# Designing a nanobody against an XRE-family helix-turn-helix domain

The target is the helix-turn-helix domain of an XRE-family DNA-binding transcriptional regulator from Bacillales.

Target sequence: MGTAIKGNVDRLLKEKGWTRYRLSKESGVSMTVIYSLDKKESGPTADTLVKMADALGSTVDALVR

Starting nanobody, numbered sequentially like the target: QVQLVESGGGLVQPGGRLRLSCAASGFTFSDYVMIWYRQSPGTERELVAAISPSGSMTDYGDSVKGRFTISRDNAKTTVYLEMNSLKPEDTATYYCSAWYYLSSYWGRGTQVTVSS

All structures and binding effects described here are computed, and none has been measured.

## Around the target's Tyr35

Does I35Q + W99A + L102Y give the nanobody better affinity than it starts with?

No, predicted affinity is far poorer. In the starting design, the binder's Ile35 and Trp99 pack against the target's Tyr35, Trp99 also meets target Arg20, and binder Leu102 rests on target Asp10 and Lys14. The variant has no reliable pose. Stripping nonpolar surface from around target Tyr35 may hurt, but the three effects cannot be separated.

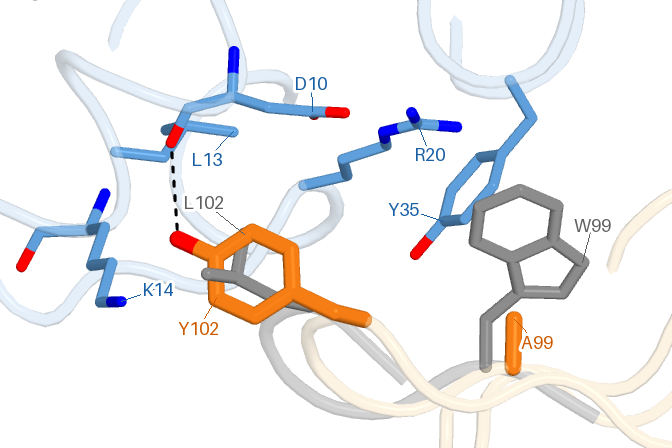
L102Y and W99A near target Asp10, Lys14, Arg20 and Tyr35, with old side chains gray, new ones orange and target residues blue. Each close-up shows one of several predicted models, with close polar atoms joined by dashes; some don't hold up in repeat predictions, and the text doesn't count them.

Is I35H + P53I + Y101L likely to make the binder stickier?

No, likely much less sticky. The mutations replace binder Ile35 on target Tyr35, CDR2's Pro53 on target Tyr21, and CDR3's Tyr101 along the target loop from Gly17 to Thr19. No dependable complex emerges, and any of the three could be responsible.

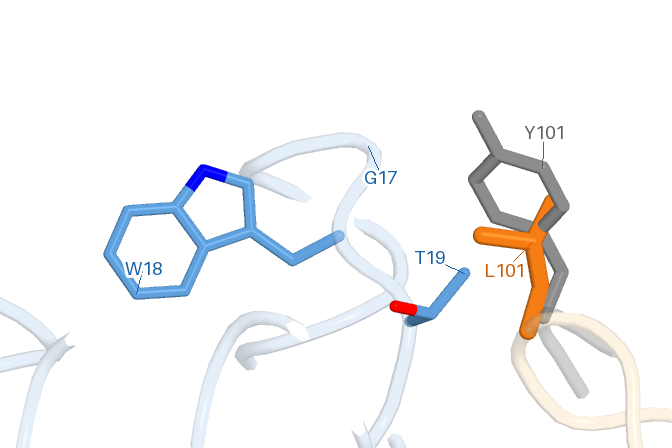
Y101L beside target Gly17, Trp18 and Thr19, with the variant laid onto the earlier pose.

Should I35T go into an affinity-maturation round?

No, it is predicted to undermine binding. Ile35 in CDR1 packs against target Tyr35, whereas the smaller, more polar threonine makes no lasting contact. The salt bridge from binder Arg45 to target Asp38 also goes, as does binder Trp99's packing on target Arg20. Isoleucine's nonpolar bulk probably helps seat the wider interface.

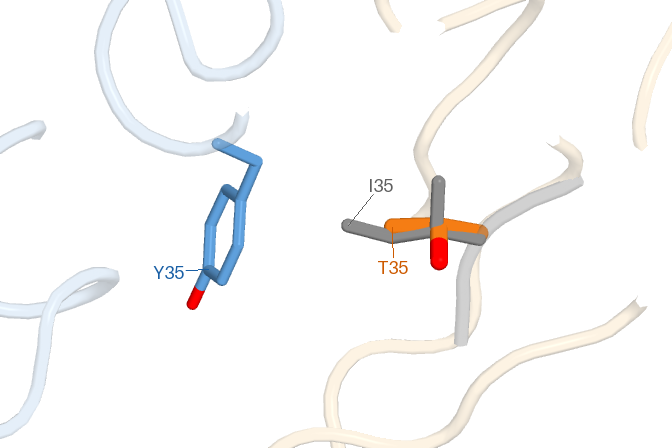
I35T next to target Tyr35.

## CDR2 and the patch around the target's Met31

Weaker or stronger: the binder with D59Q?

Neither, by prediction. Binder Asp59 hydrogen-bonds to target Ser30, Thr32 and the backbone of Met31 and Thr32. Glutamine keeps the bonds to Ser30 and Met31 but loses those to Thr32, while binder Met57 gains packing on Met31. A negative charge seems unnecessary here. The working design, meaning the best so far, remains the starting one.

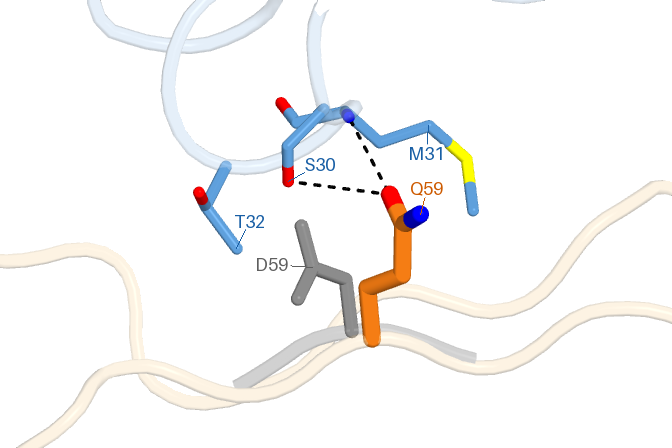
D59Q beside target Ser30, Met31 and Thr32.

Following V33L + S52M + M57L, how does the binder compare with the working design?

It is predicted to bind far worse. Binder Val33 fits against target Tyr21 and Tyr35, binder Ser52 lies on Tyr21, and binder Met57 only grazes target Tyr21 and Met31. The variant cannot be placed with confidence. Larger side chains at 33 and 52 may crowd the tyrosines, though neither is tested alone.

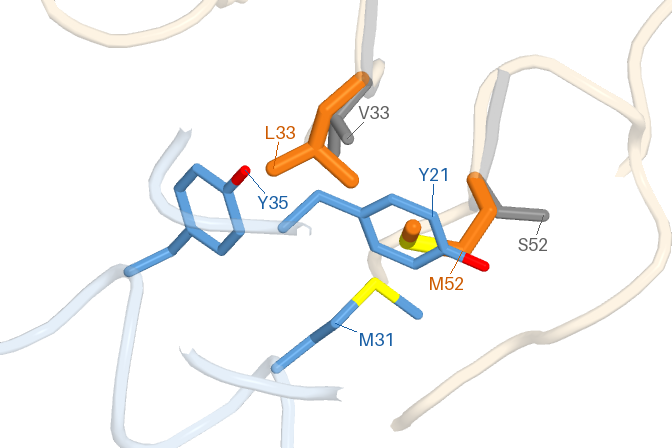
V33L and S52M near target Tyr21, Met31 and Tyr35, with the variant laid onto the earlier pose.

Does A50G undermine what the working design already does well?

Yes, modelled binding falls. The methyl group of binder Ala50 packs against target Met31, and glycine hardly reaches that residue. Even this small hydrophobic contact appears useful, although glycine's extra backbone flexibility could also contribute.

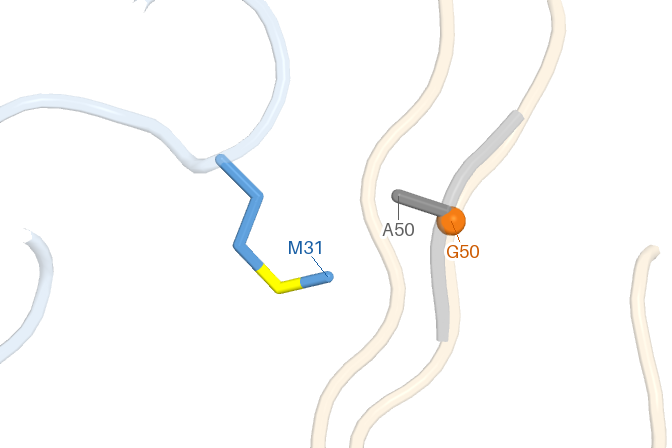
A50G beside target Met31.

Does A50M + D59Y + Y101M give better affinity than the working design has?

No, computed affinity is much poorer, with no trustworthy pose. Binder Ala50 and Asp59 both touch target Met31, so enlarging both could overfill that patch. The same step removes the ring of binder Tyr101 from the target's Gly17 to Thr19 loop, leaving the cause open.

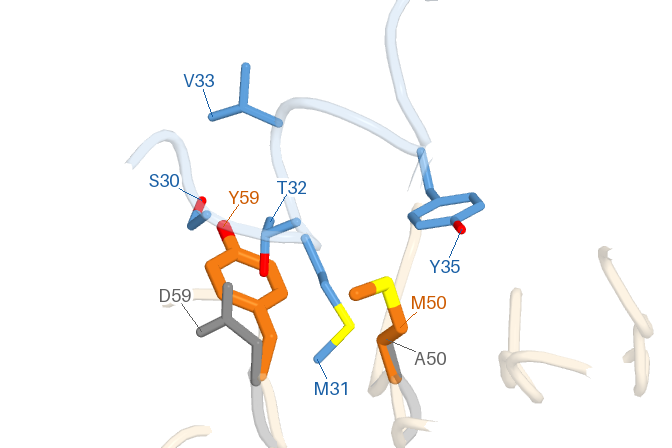
D59Y and A50M near target Ser30, Met31 and Thr32, with the variant laid onto the earlier pose.

## The loops facing the target's Lys14, Arg20 and Tyr21

Is L102E likely to make the binder stickier?

Yes, likely stickier. Leu102 in CDR3 packs on target Asp10 and Lys14, while glutamate only brushes Lys14, so direct contacts do not explain the gain. An acid may simply be more comfortable than leucine near this positively charged helix residue. L102E enters the working design.

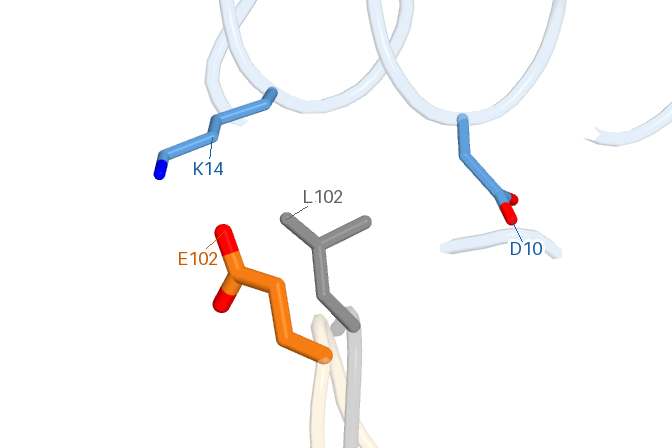
L102E near target Asp10 and Lys14.

Should I51F + D59M + Y101A go into an affinity-maturation round?

No, the set is predicted to undermine binding severely. Binder Ile51 has no regular target contact, but methionine cannot reproduce binder Asp59's hydrogen bonds around target Met31, and alanine lacks the ring that binder Tyr101 lays on target Trp18 and Thr19. With no credible pose, these remain possible causes only.

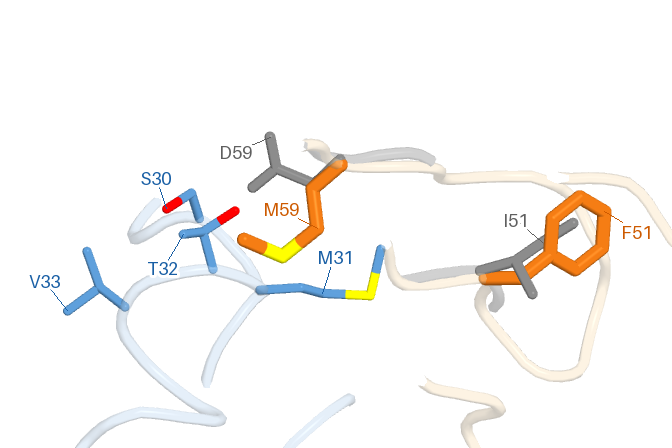
D59M and I51F with target Ser30, Met31 and Thr32, the variant laid onto the earlier pose.

Weaker or stronger: the binder with V33Y + I51K + T58A?

Much weaker in the prediction, which finds no settled pose. Binder Ile51 and Thr58 have little or no contact with the target, while binder Val33 packs on target Tyr21 and Tyr35. A ring may not fit at 33, or a lysine at the usually inward-facing position 51 may disturb the nanobody's fold.

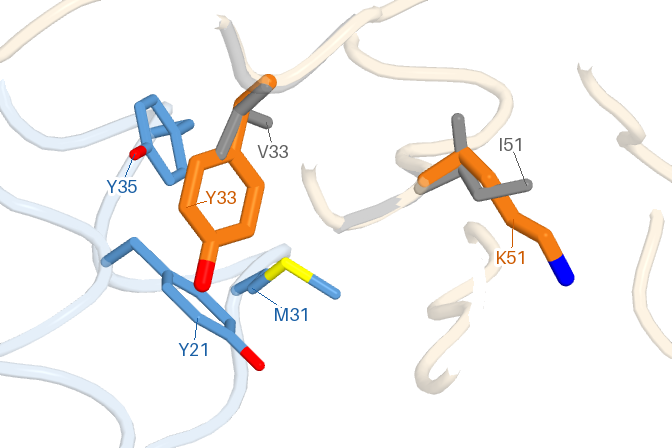
V33Y and I51K with target Tyr21, Met31 and Tyr35, the variant laid onto the earlier pose.

Following S52N + W99E + E102Y, how does the binder compare with the working design?

It is expected to bind far worse. The step alters binder Ser52 against target Tyr21, replaces binder Trp99 on target Arg20 and Tyr35, and removes the helpful acid near target Lys14. Glutamate at 99 could in principle pair with Arg20, but the pose is too uncertain to tell, and no single mutation can be blamed.

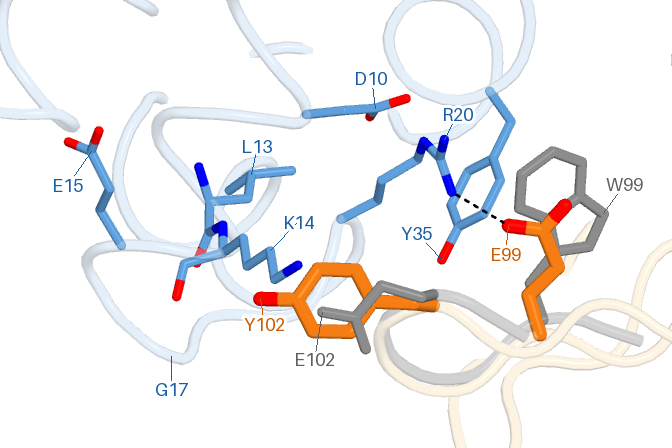
E102Y and W99E near target Lys14, Arg20 and Tyr35.

Does M57D + W99D + E102D undermine what the working design already does well?

No, it builds on it, with better predicted binding. Where Met57 made only glancing contact, binder Asp57 hydrogen-bonds to target Tyr21 and forms a salt bridge with target Lys25. Binder Asp99 keeps tryptophan's packing on target Arg20 and Tyr35, adding a salt bridge to the first and a hydrogen bond to the second. Binder Asp102 pairs with target Lys14.

Nearby, binder Tyr101 gains hydrogen bonds to target Gly17 and Arg20, while binder Asp59 loses its bonds to target Ser30 and Thr32. Matching acids to the target's basic residues plausibly outweighs that loss, though this step cannot divide the credit. All three mutations are carried forward.

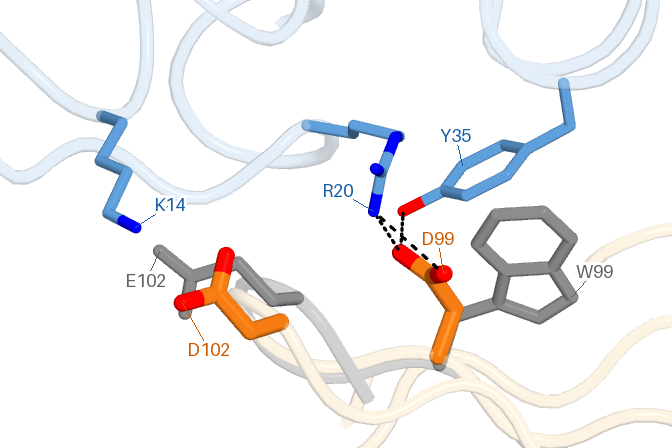
W99D and E102D with target Lys14, Arg20 and Tyr35.

## CDR3 and its neighbors at the target's Thr19, Arg20 and Lys14

Does Y100T give better affinity than the working design has?

No, predicted affinity is far poorer. Binder Tyr100 packs on target Thr19, and threonine trades that for a backbone hydrogen bond to target Arg20. Binder Asp59 regains its bonds to target Thr32, but binder Tyr101 loses its bonds to target Gly17 and Arg20, and the bridge from binder Arg45 to target Asp38 breaks. The ring may be holding CDR3 in position.

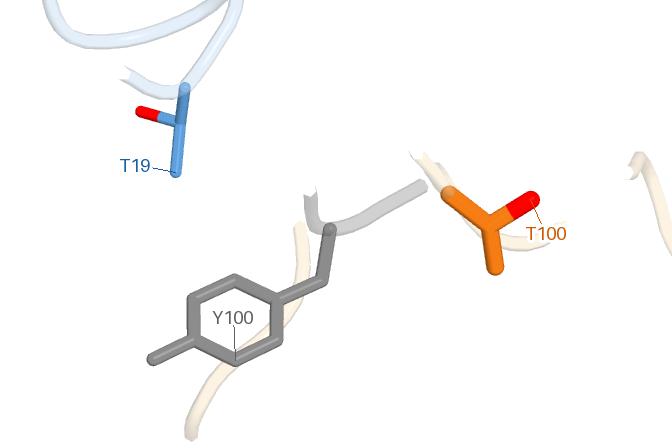
Y100T beside target Thr19.

Is P53L + D57F + D99I likely to make the binder stickier?

No, likely far less sticky, and the modelled pose changes. Binder residue 53 leaves target Tyr21 and just skims Ser36 and Lys39. Binder Phe57 lands on target Arg20 and Tyr35, displacing residue 99 to the edge of target Met31 and Thr32. The salt bridges to target Lys25 and Arg20 are gone, suggesting that these hydrophobic replacements cannot hold the earlier orientation.

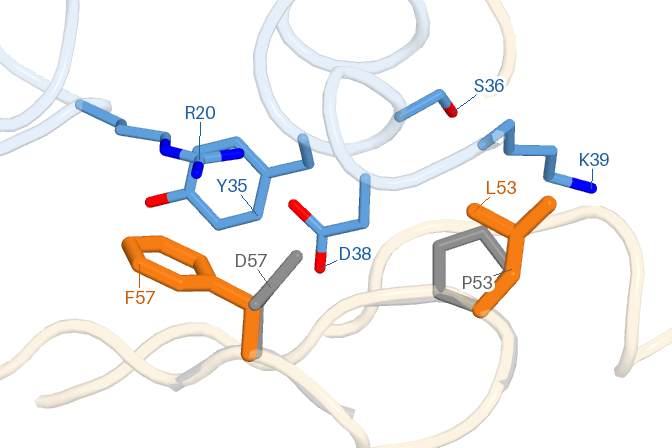
D57F and P53L near target Arg20, Tyr35, Ser36 and Lys39, with the old binder laid onto the new pose.

Should Y100L go into an affinity-maturation round?

No, it is predicted to undermine binding badly. Leucine loses tyrosine's contact with target Thr19 and finds no steady substitute. Binder Tyr101 also loses its hold on target Gly17 and Trp18, and binder Glu44 slips off target Lys39. Hydrophobicity alone seems insufficient at 100.

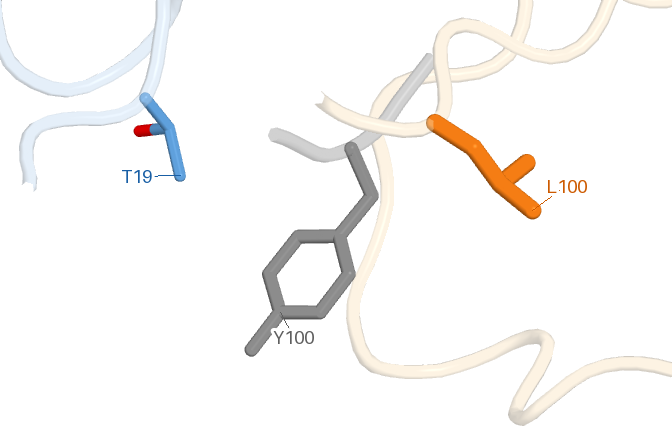
Y100L beside target Thr19.

Weaker or stronger: the binder with Y100E?

Far weaker, as modelled. Binder Glu100 gives up target Thr19 for a salt bridge and hydrogen bonds with target Arg20, plus a hydrogen bond to target Tyr35. Yet framework residues Glu44 and Arg45 lose contacts with the target loop from Asp38 to Lys40. As with threonine and leucine, removing the ring seems to unsettle other parts of the interface, and attractive new bonds do not compensate.

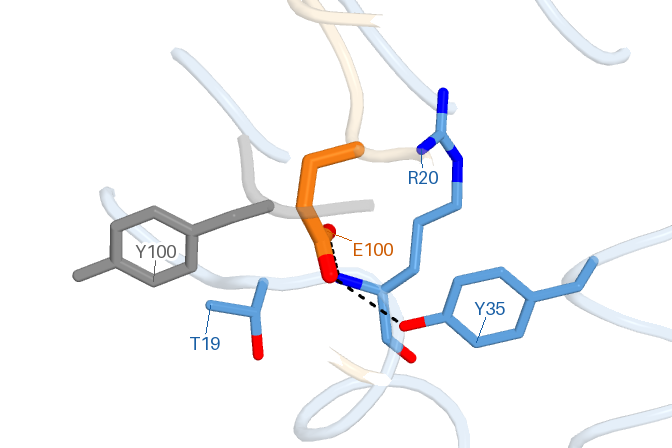
Y100E with target Thr19, Arg20 and Tyr35, the old binder laid onto the new pose.

Following D102W + S103G + S104D, how does the binder compare with the working design?

It is predicted to bind much worse. Tryptophan packs on target Leu13 and Lys14 in place of binder Asp102's salt bridge, and binder residues 103 and 104 make no steady contact before or after. Binder Glu44 and Arg45 again lose target contacts. Either the missing acid at 102 or a reshaped CDR3 could be responsible.

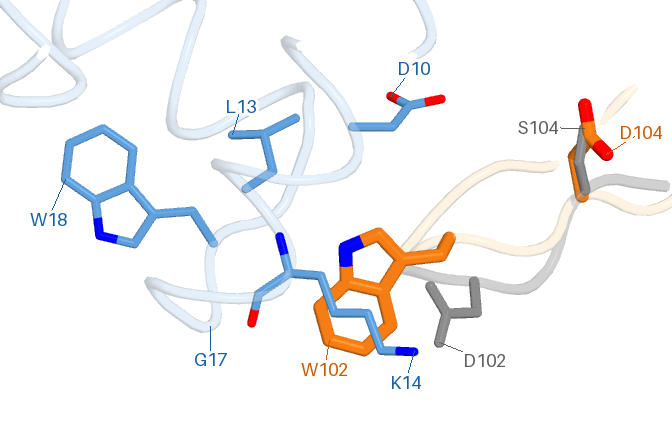
D102W and S104D with target Leu13, Lys14 and Trp18.

Does D102E undermine what the working design already does well?

No, predicted binding keeps pace. Glutamate makes only faint contact with target Lys14, so the salt bridge from binder Asp102 appears dispensable while an acid stays nearby. This suggests that the three-aspartate gain comes mainly from M57D and W99D, whose separate shares remain unknown. The working design keeps Asp102.

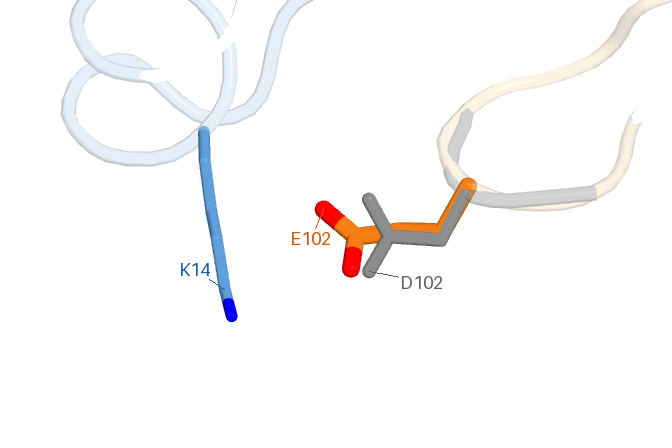
D102E beside target Lys14.

## What this target wants from a binder

The best design overall carries M57D + W99D + L102D. It is predicted to bind far better than the starting nanobody, with a confidently modelled interface.

Final sequence: QVQLVESGGGLVQPGGRLRLSCAASGFTFSDYVMIWYRQSPGTERELVAAISPSGSDTDYGDSVKGRFTISRDNAKTTVYLEMNSLKPEDTATYYCSADYYDSSYWGRGTQVTVSS

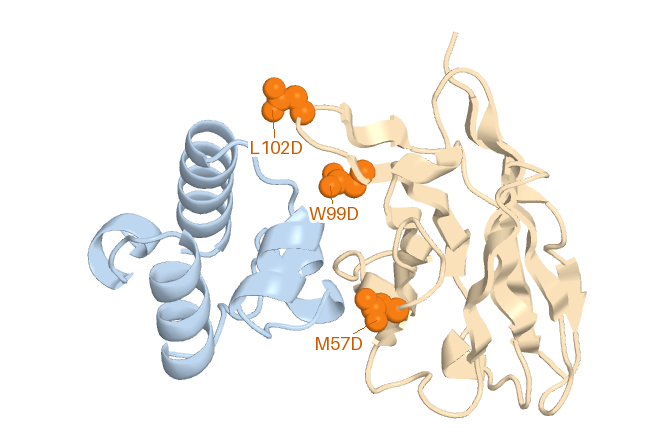
The final complex, with the target pale blue, the binder pale orange and the side chains that differ from the start as orange spheres.

The predictions favor acids facing the target's basic residues. Binder Asp57 reaches target Lys25 and Tyr21, binder Asp99 reaches target Arg20 and Tyr35, and either aspartate or glutamate serves at 102 near target Lys14.

They also favor keeping the packing between those charges: binder Ile35 on target Tyr35, binder Ala50 on target Met31, and especially binder Tyr100 on target Thr19. Binder position 59 accepts aspartate or glutamine in the starting design. Binder Val33, Ser52, Pro53 and Tyr101 are sensible to retain, although they change only in combinations. The framework takes part too, with binder Tyr37 and Leu47 at target Tyr35, and binder Glu44 and Arg45 on the target's Asp38 to Glu41 loop.

The predictions argue against shrinking binder residues 35 or 50, replacing the ring at 100 even to gain a salt bridge, and adding bulk at several positions around target Tyr21 and Met31 at once. A new contact seems worthwhile only when the rest of the interface stays seated.